# Editing a minibinder against a putative pre-16S rRNA nuclease

Our target was a putative pre-16S rRNA nuclease from Anaplasmataceae.

Target sequence: MLCDSIESFFGALGADRRILGLDFGEKKFGLAVSDSTGTIAMPHSVYLRRNVRQDLGELNAILKREGICAAVVGLPLQLDGMEGEMCAVVRSFVQKLIKKSGVYVYLHDERFTTAMASRTTESLGLRRKASQKVDDKISAALILQQVLDMAKGRGII

Starting minibinder: RSPKEMYLESLANLYRIYQGGLRAYEAPRKKAGGEEREEIERILAAIQAMLDVLRDFYREVAQ

This is the structural model for those sequences.
Amino acid sequence: MLCDSIESFFGALGADRRILGLDFGEKKFGLAVSDSTGTIAMPHSVYLRRNVRQDLGELNAILKREGICAAVVGLPLQLDGMEGEMCAVVRSFVQKLIKKSGVYVYLHDERFTTAMASRTTESLGLRRKASQKVDDKISAALILQQVLDMAKGRGII
Amino acid sequence: RSPKEMYLESLANLYRIYQGGLRAYEAPRKKAGGEEREEIERILAAIQAMLDVLRDFYREVAQ
């Protein structure tokens, strides 16, 4: 089910704190998982995309293998907060993932995350190495960690 | 506040969160044994990996 708030997302989980973080890319998925207490987001893996059917199959296999029923997925909003073509791609993929796996999904605004840092650091004239050193699974962990921190700050968890 | 300064602040905040994680696992690590201790050691290793990456990225962005 696609959850439209952090409150509904964590409400659906109940006490289960095994959450997948997904950094959705055109060529790769960065994956992260929460620790058993749901406090710390940990890098998991990088999956090289093939096609939508195989991609969904691999994510479903990971969810089952890790005992995960919930995912936080980065939503690549434009800096002005508008959704572009990539957001539509993410939303379409997420609906298919929900249909296949039954996972609860929260879409997190990633404008502020390290995934966005690549464009900002390049526009600031910073070295290419800085913009290329963030591993996709690290980016996924940062996305997931921000949601965990927001939930904790709001007293939900 | 510039975009660069905002990103540096975010990295510093995340660094502090992961540092808090190290501290939070100190007592459980001391008390745990067997499989539970091994899980805590894996968590601590993951936290340290995140701290290393955040520190390195902060230094490169701050240059």
């Amino acid at each position: 089910m696609l959850c439209d708030s952090i409150e509904s997302f964590f409400g659906a989980l109940g006490a289960d704190r095994r959450i997948l973080g997904l950094d959705f890319g055109e060529k790769k998925f960065g994956l992260a998982v929460s620790d058993s207490t749901g406090t710390i987001a940990m890098p998991h893996s990088v999956y090289l995309r093939r096609n939508v059917r195989q991609d969904l199959g691999e994510l479903n296999a990971i969810l089952k293998r890790e005992g995960i029923c919930a995912a936080v997925v980065g939503l690549p909003l434009q800096l002005d907060g508008m959704e572009g073509e990539m957001c539509a791609v993410v939303r379409s993929f997420v609906q298919k993932l929900i249909k296949k796996s039954g996972v609860y999904v929260y879409l997190h605004d990633e404008r502020f995350t390290t995934a966005m840092a690549s464009r900002t650091t390049e526009s600031l004239g910073l070295r290419r190495k800085a913009s290329q050193k963030v591993d996709d699974k690290i980016s996924a962990a940062l996305i997931l960690q921000q949601v965990l921190d927001m939930a904790k700050g709001r007293g939900i968890i | 506040r510039s975009p660069k300064e905002m990103y540096l602040e975010s990295l510093a905040n995340l660094y502090r969160i992961y540092q808090g994680g190290l501290r939070a696992y100190e007592a459980p690590r001391k008390k745990a044994g067997g499989e539970e201790r091994e899980e805590i050691e894996r968590i601590l290793a993951a936290i340290q990996a995140m701290l290393d990456v955040l520190r390195d990225f902060y230094r490169e962005v701050a240059q």

Keep in mind that every structure and every effect on binding was computed, not measured.

## Trial 1: Tyr18→Val

We began with Tyr18→Val, which was predicted to impair binding. On the binder's first helix, Tyr18 had rested against target Ile40 and Gln145, hydrogen-bonding to Gln145 and the backbone of Ala41. The variant could not be placed reliably, perhaps because valine lacks both the reach and the hydroxyl. The starting design remained the reference, our best so far.

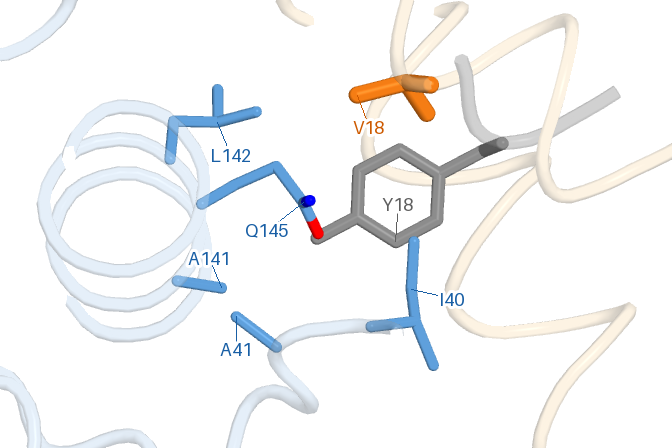
Tyr18→Val, with the old side chain in gray, the new one in orange, and target residues including Ile40, Ala41 and Gln145 in blue. Dashes in these pictures mark polar contacts in a single prediction; the text goes by what most predictions agree on, which may be fewer bonds.

## Trial 2: Leu14→Asn/Phe57→Gln

With Leu14→Asn/Phe57→Gln, predicted affinity was higher, and this became the reference. Leu14 had touched target Gln145, whereas Asn14 hydrogen-bonded to Thr114 and touched Leu142. On the second helix, Phe57 had lain against target Ala117, whereas Gln57 met Val134 and hydrogen-bonded to the backbone of Gln132. The new amides may have helped by finding polar partners, but the whole binder shifted, and we cannot credit either edit alone.

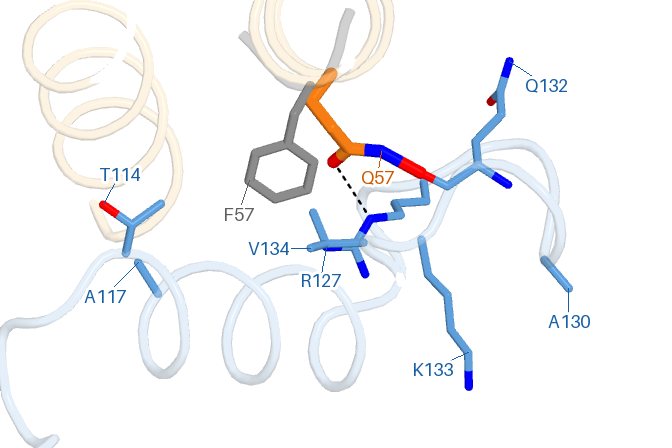
Phe57→Gln, with target Ala117, Gln132 and Val134.

## Trial 3: Met50→Ile

The modelled interface deteriorated with Met50→Ile. From the second helix, Met50 had spanned a hydrophobic patch of target Pro43, Ile138, Ala141 and Leu142. The shorter, branched isoleucine kept only Pro43 and Ile138, and binder Tyr7 lost target Ser118 and Thr121. The cost may have come from that wider rearrangement as much as from side-chain length.

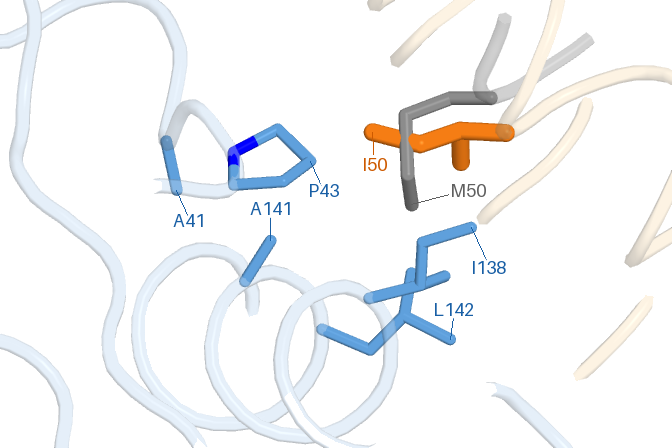
Met50→Ile, with target Pro43, Ile138, Ala141 and Leu142.

## Trial 4: Ser10→Ala/Ile47→Val

Next came Ser10→Ala/Ile47→Val, predicted to bind more weakly. Ala10, on the first helix, still touched target Thr114 but had no hydroxyl to keep serine's hydrogen bond. Val47, on the second, retained isoleucine's contact with target Ile40. Binder Tyr7, Tyr18 and Glu60 also lost hydrogen bonds, so the penalty was plausibly spread across the interface.

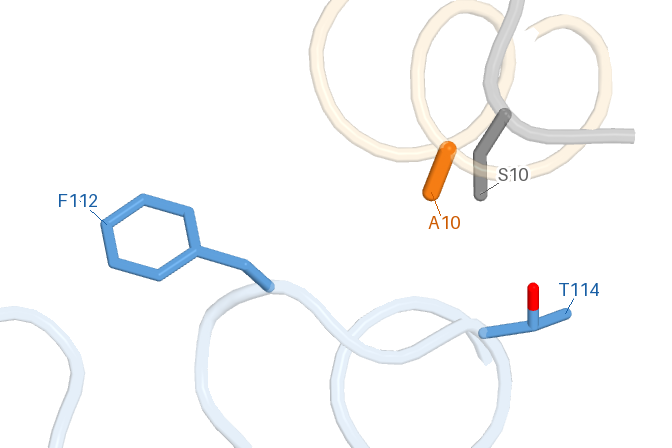
Ser10→Ala, with target Phe112 and Thr114.

## Trial 5: Ile47→Leu/Met50→Gln

Predicted affinity was far lower for Ile47→Leu/Met50→Gln. No dependable complex emerged, so we have only the old contacts to go on. Ile47 had leaned on target Ile40, and Met50 on the patch around Ile138. Burying a polar amide there was probably costly, although leucine's different branching may also have mattered.

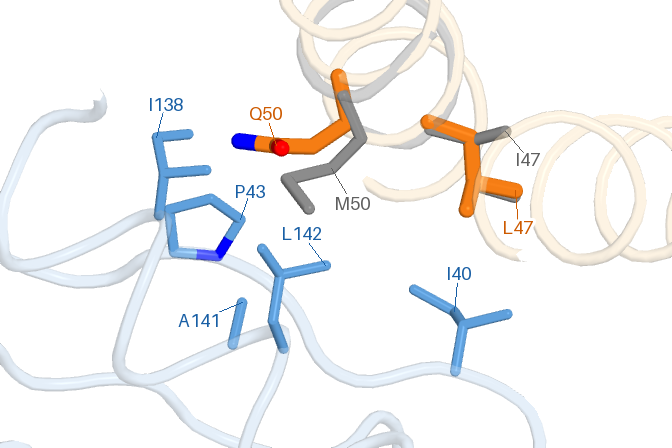
Ile47→Leu/Met50→Gln laid onto the earlier pose, with target Ile40, Pro43 and Ile138.

## Trial 6: Tyr7→Met/Glu60→Asp

The Tyr7→Met/Glu60→Asp variant was predicted to bind worse. Early in the first helix, Tyr7 had covered target Ala117, Ser118 and Thr121, hydrogen-bonding to Ser118; methionine only grazed Arg119. Late in the second, Glu60 had touched target Arg128 and Gln132 and hydrogen-bonded to the Arg128 backbone; the shorter aspartate found no lasting partner. The binder shifted, perhaps because both holds had loosened.

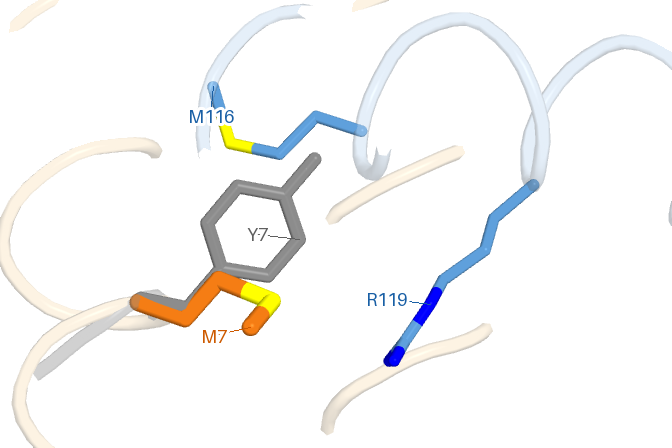
Tyr7→Met, with the old binder laid onto the new pose beside target Met116 and Arg119.

## Trial 7: Tyr25→Trp/Leu54→Tyr/Glu60→Gln

Together, Tyr25→Trp/Leu54→Tyr/Glu60→Gln were predicted to impair binding severely. Tryptophan removed the hydroxyl of Tyr25, a first-helix residue that had hydrogen-bonded to target Asp35 and Thr37. Tyrosine added bulk where Leu54 had just brushed target Leu142, and Gln60 removed a charge beside target Arg128. With the variant's placement uncertain, we cannot say which mattered most.

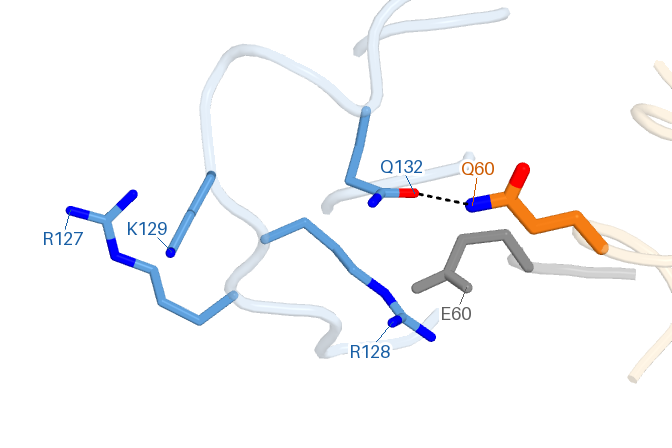
Glu60→Gln, with target Arg128, Lys129 and Gln132.

## Trial 8: Ile17→Arg

With Ile17→Arg, the design was predicted to bind far more weakly. Ile17, on the first helix, had sat against target Gln145 and Asp149. You might have expected a salt bridge to that aspartate, but no trustworthy arrangement appeared. Arginine may simply have been too long for the space.

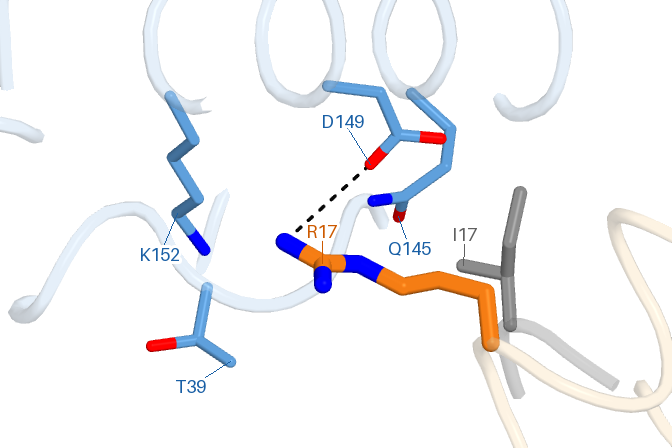
Ile17→Arg, with target Gln145, Asp149 and Lys152.

## Trial 9: Met50→Arg

The modelled interface deteriorated sharply with Met50→Arg. The binder's position was left unresolved, but the old pose would have put a charge among target Pro43, Ile138 and Leu142. These nonpolar residues presumably offered little in return for stripping water from arginine.

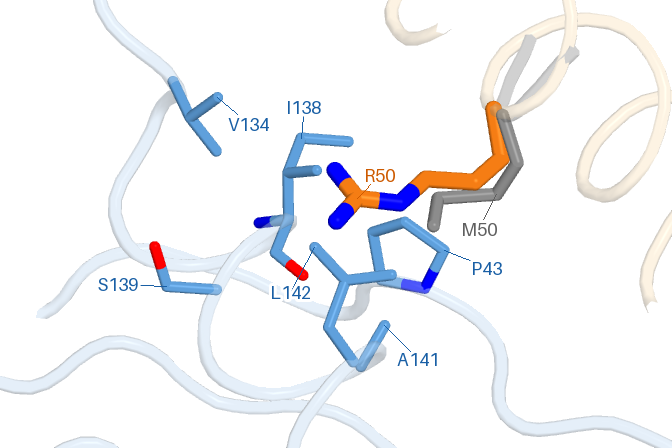
Met50→Arg laid onto the earlier pose, with target Pro43, Ile138 and Leu142.

## Trial 10: Tyr25→Lys

Tyr25→Lys left predicted affinity essentially unchanged and was not kept. A salt bridge to target Asp35 replaced tyrosine's hydrogen bonds to Asp35 and Thr37, while binder Tyr7 and Glu60 lost hydrogen bonds elsewhere. This suggested that a polar partner for Asp35 could stand in for the tyrosine, even without a ring.

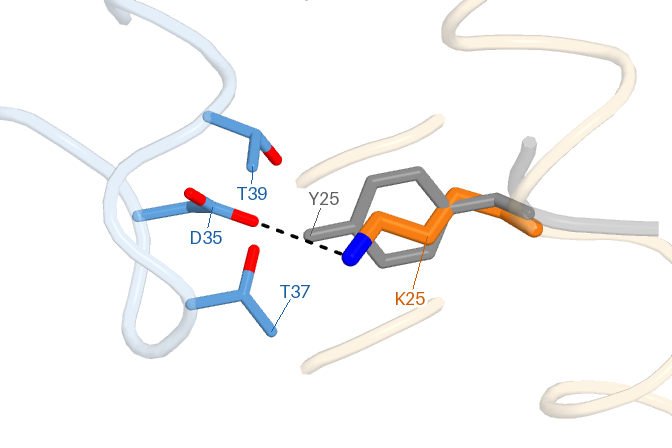
Tyr25→Lys, with target Asp35, Thr37 and Thr39.

## Trial 11: Ser10→Asn/Asn14→Leu

For Ser10→Asn/Asn14→Leu, predicted affinity was lower. Both old residues had hydrogen-bonded to target Thr114. Asn10 bonded instead to target Gln146 and the backbone of Phe112, while Leu14 lay against target Gln145 and Gln146. Binder Pro3 and Tyr7 also lost contacts, so the pair may have unsettled the start of the first helix.

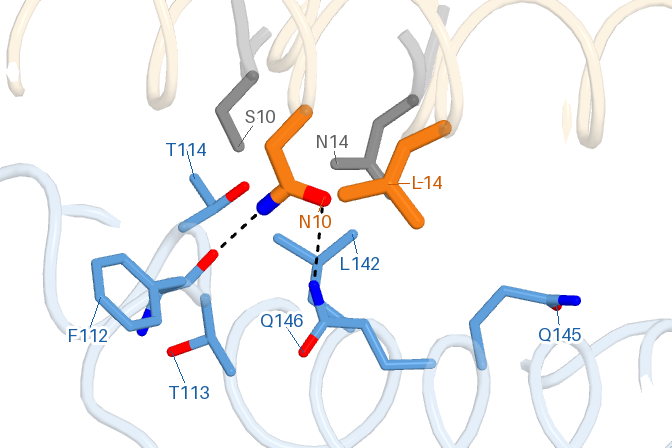
Ser10→Asn/Asn14→Leu, with target Phe112, Thr114, Gln145 and Gln146.

## Trial 12: Gln57→Lys

On its own, Gln57→Lys was predicted to impair binding greatly. Gln57 had hydrogen-bonded to the backbone of target Gln132 and touched Val134; the variant found no convincing placement. That stretch of the target is rich in lysine and arginine, so another positive charge may have been repelled.

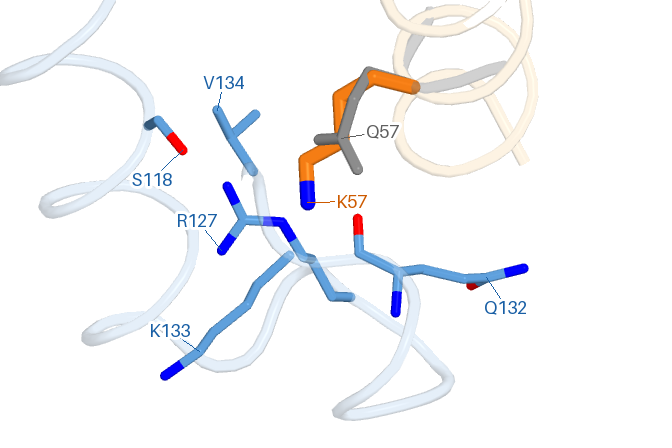
Gln57→Lys laid onto the earlier pose, with target Arg127, Gln132, Lys133 and Val134.

## Trial 13: Ile17→Ser

With Ile17→Ser, the design was predicted to bind far more tightly, and it became the reference. Serine kept the contact with target Gln145 and hydrogen-bonded to Asp149, which isoleucine had merely touched. A small hydroxyl side chain probably suited this polar spot. Further along, binder Met6 and Tyr7 gained target Phe112, with Tyr7 also reaching Thr113 and leaving Ser118 and Thr121.

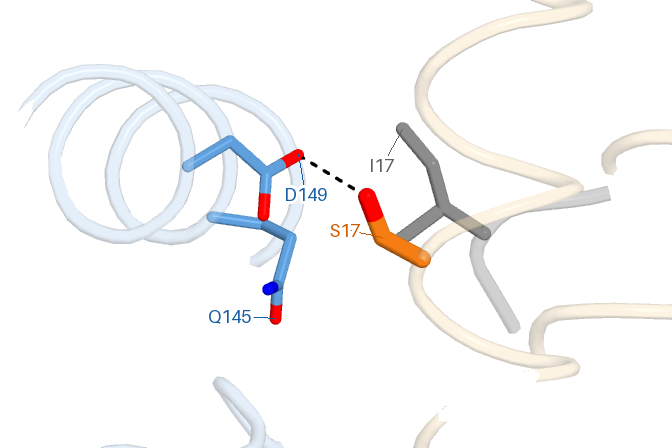
Ile17→Ser, with target Gln145 and Asp149.

## Trial 14: Asn14→Leu/Glu41→Asp/Met50→Val

The modelled interface improved with Asn14→Leu/Glu41→Asp/Met50→Val, and all three edits entered the reference. By now Asn14 touched only target Leu142; leucine added Gln145 and Gln146. Binder position 41 had no persistent target contact before or after. Val50 kept target Pro43 but gave up Ile138 and Leu142, while binder Ile47 gained Met42. Broader packing at 14 may have offset the smaller residue at 50, though these edits were not tested separately.

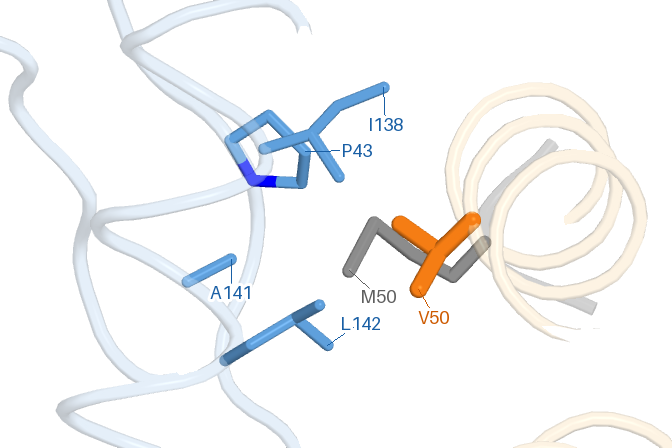
Met50→Val, with target Pro43, Ile138 and Leu142.

## Trial 15: Lys4→Arg/Leu14→Phe

The Lys4→Arg/Leu14→Phe variant was predicted to bind worse. Lys4 had skimmed target Leu124 and Gly125, and arginine held no contact. Phe14 met the same target residues as leucine, yet binder Tyr7, Ile47 and Val61 lost target Phe112, Met42 and Leu126, respectively. The local contacts did not readily explain the result.

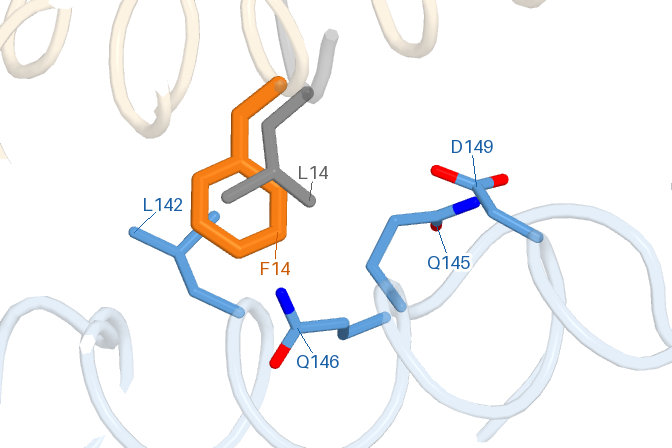
Leu14→Phe, with target Leu142, Gln145 and Gln146.

## Trial 16: Leu11→Val/Tyr25→Phe/Gln57→Asp

Predicted affinity was lower with Leu11→Val/Tyr25→Phe/Gln57→Asp, so the reference stood. Val11, like leucine, scarcely reached target Thr114. Phe25 touched target Thr39 but lost the hydrogen bond to Asp35. Asp57 formed a salt bridge with target Arg128, replacing glutamine's contact with Val134 and its backbone hydrogen bond, by then to Ala130. The new charge pair apparently did not repay the combined losses.

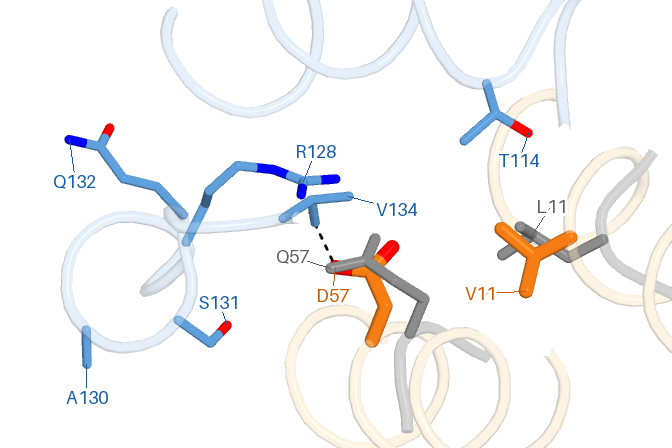
Leu11→Val/Gln57→Asp, with target Thr114, Arg128, Ala130 and Val134.

## What this target wants from a binder

The best design came from trial 14 and was predicted to bind far better than the start. It carried Ile17→Ser/Glu41→Asp/Met50→Val/Phe57→Gln, with leucine restored at 14.

Final sequence: RSPKEMYLESLANLYRSYQGGLRAYEAPRKKAGGEEREEIDRILAAIQAVLDVLRDQYREVAQ

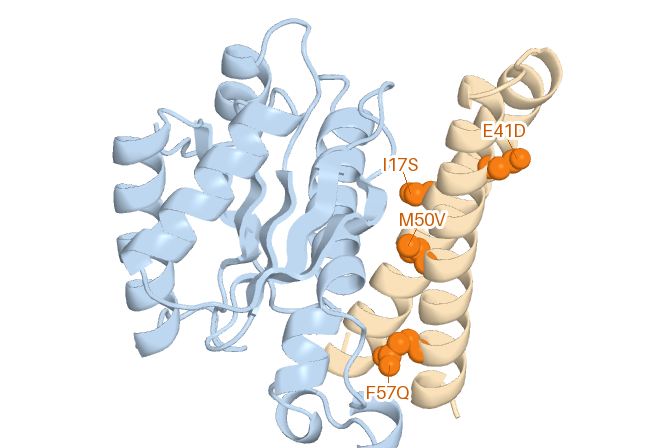
The final complex, with the target in pale blue, the binder in pale orange, and side chains that differ from the start as orange spheres.

So what did the predictions favor? On the binder's first helix, the clearest preference was for a small hydrogen-bonding residue at 17, facing target Asp149. They also favored tyrosine at 18, reaching target Ala41 and Gln145, and tyrosine or lysine at 25, partnering target Asp35. Tyr7 and Ser10 near target Phe112, and Leu14 against target Leu142, had support only from combined edits.

On the second helix, they favored neutral, polar glutamine at 57, within reach of the target backbone, and nonpolar residues at 47 and 50, against target Ile40 and Pro43. The choice at 50 seemed to depend on context: methionine outranked isoleucine, yet the best design carried valine.

The predictions argued most directly against arginine at 17 or 50, lysine at 57 and valine at 18. Glutamine at 50 and extra bulk at 14 or 54 were also suspect, although each was tried only alongside other edits.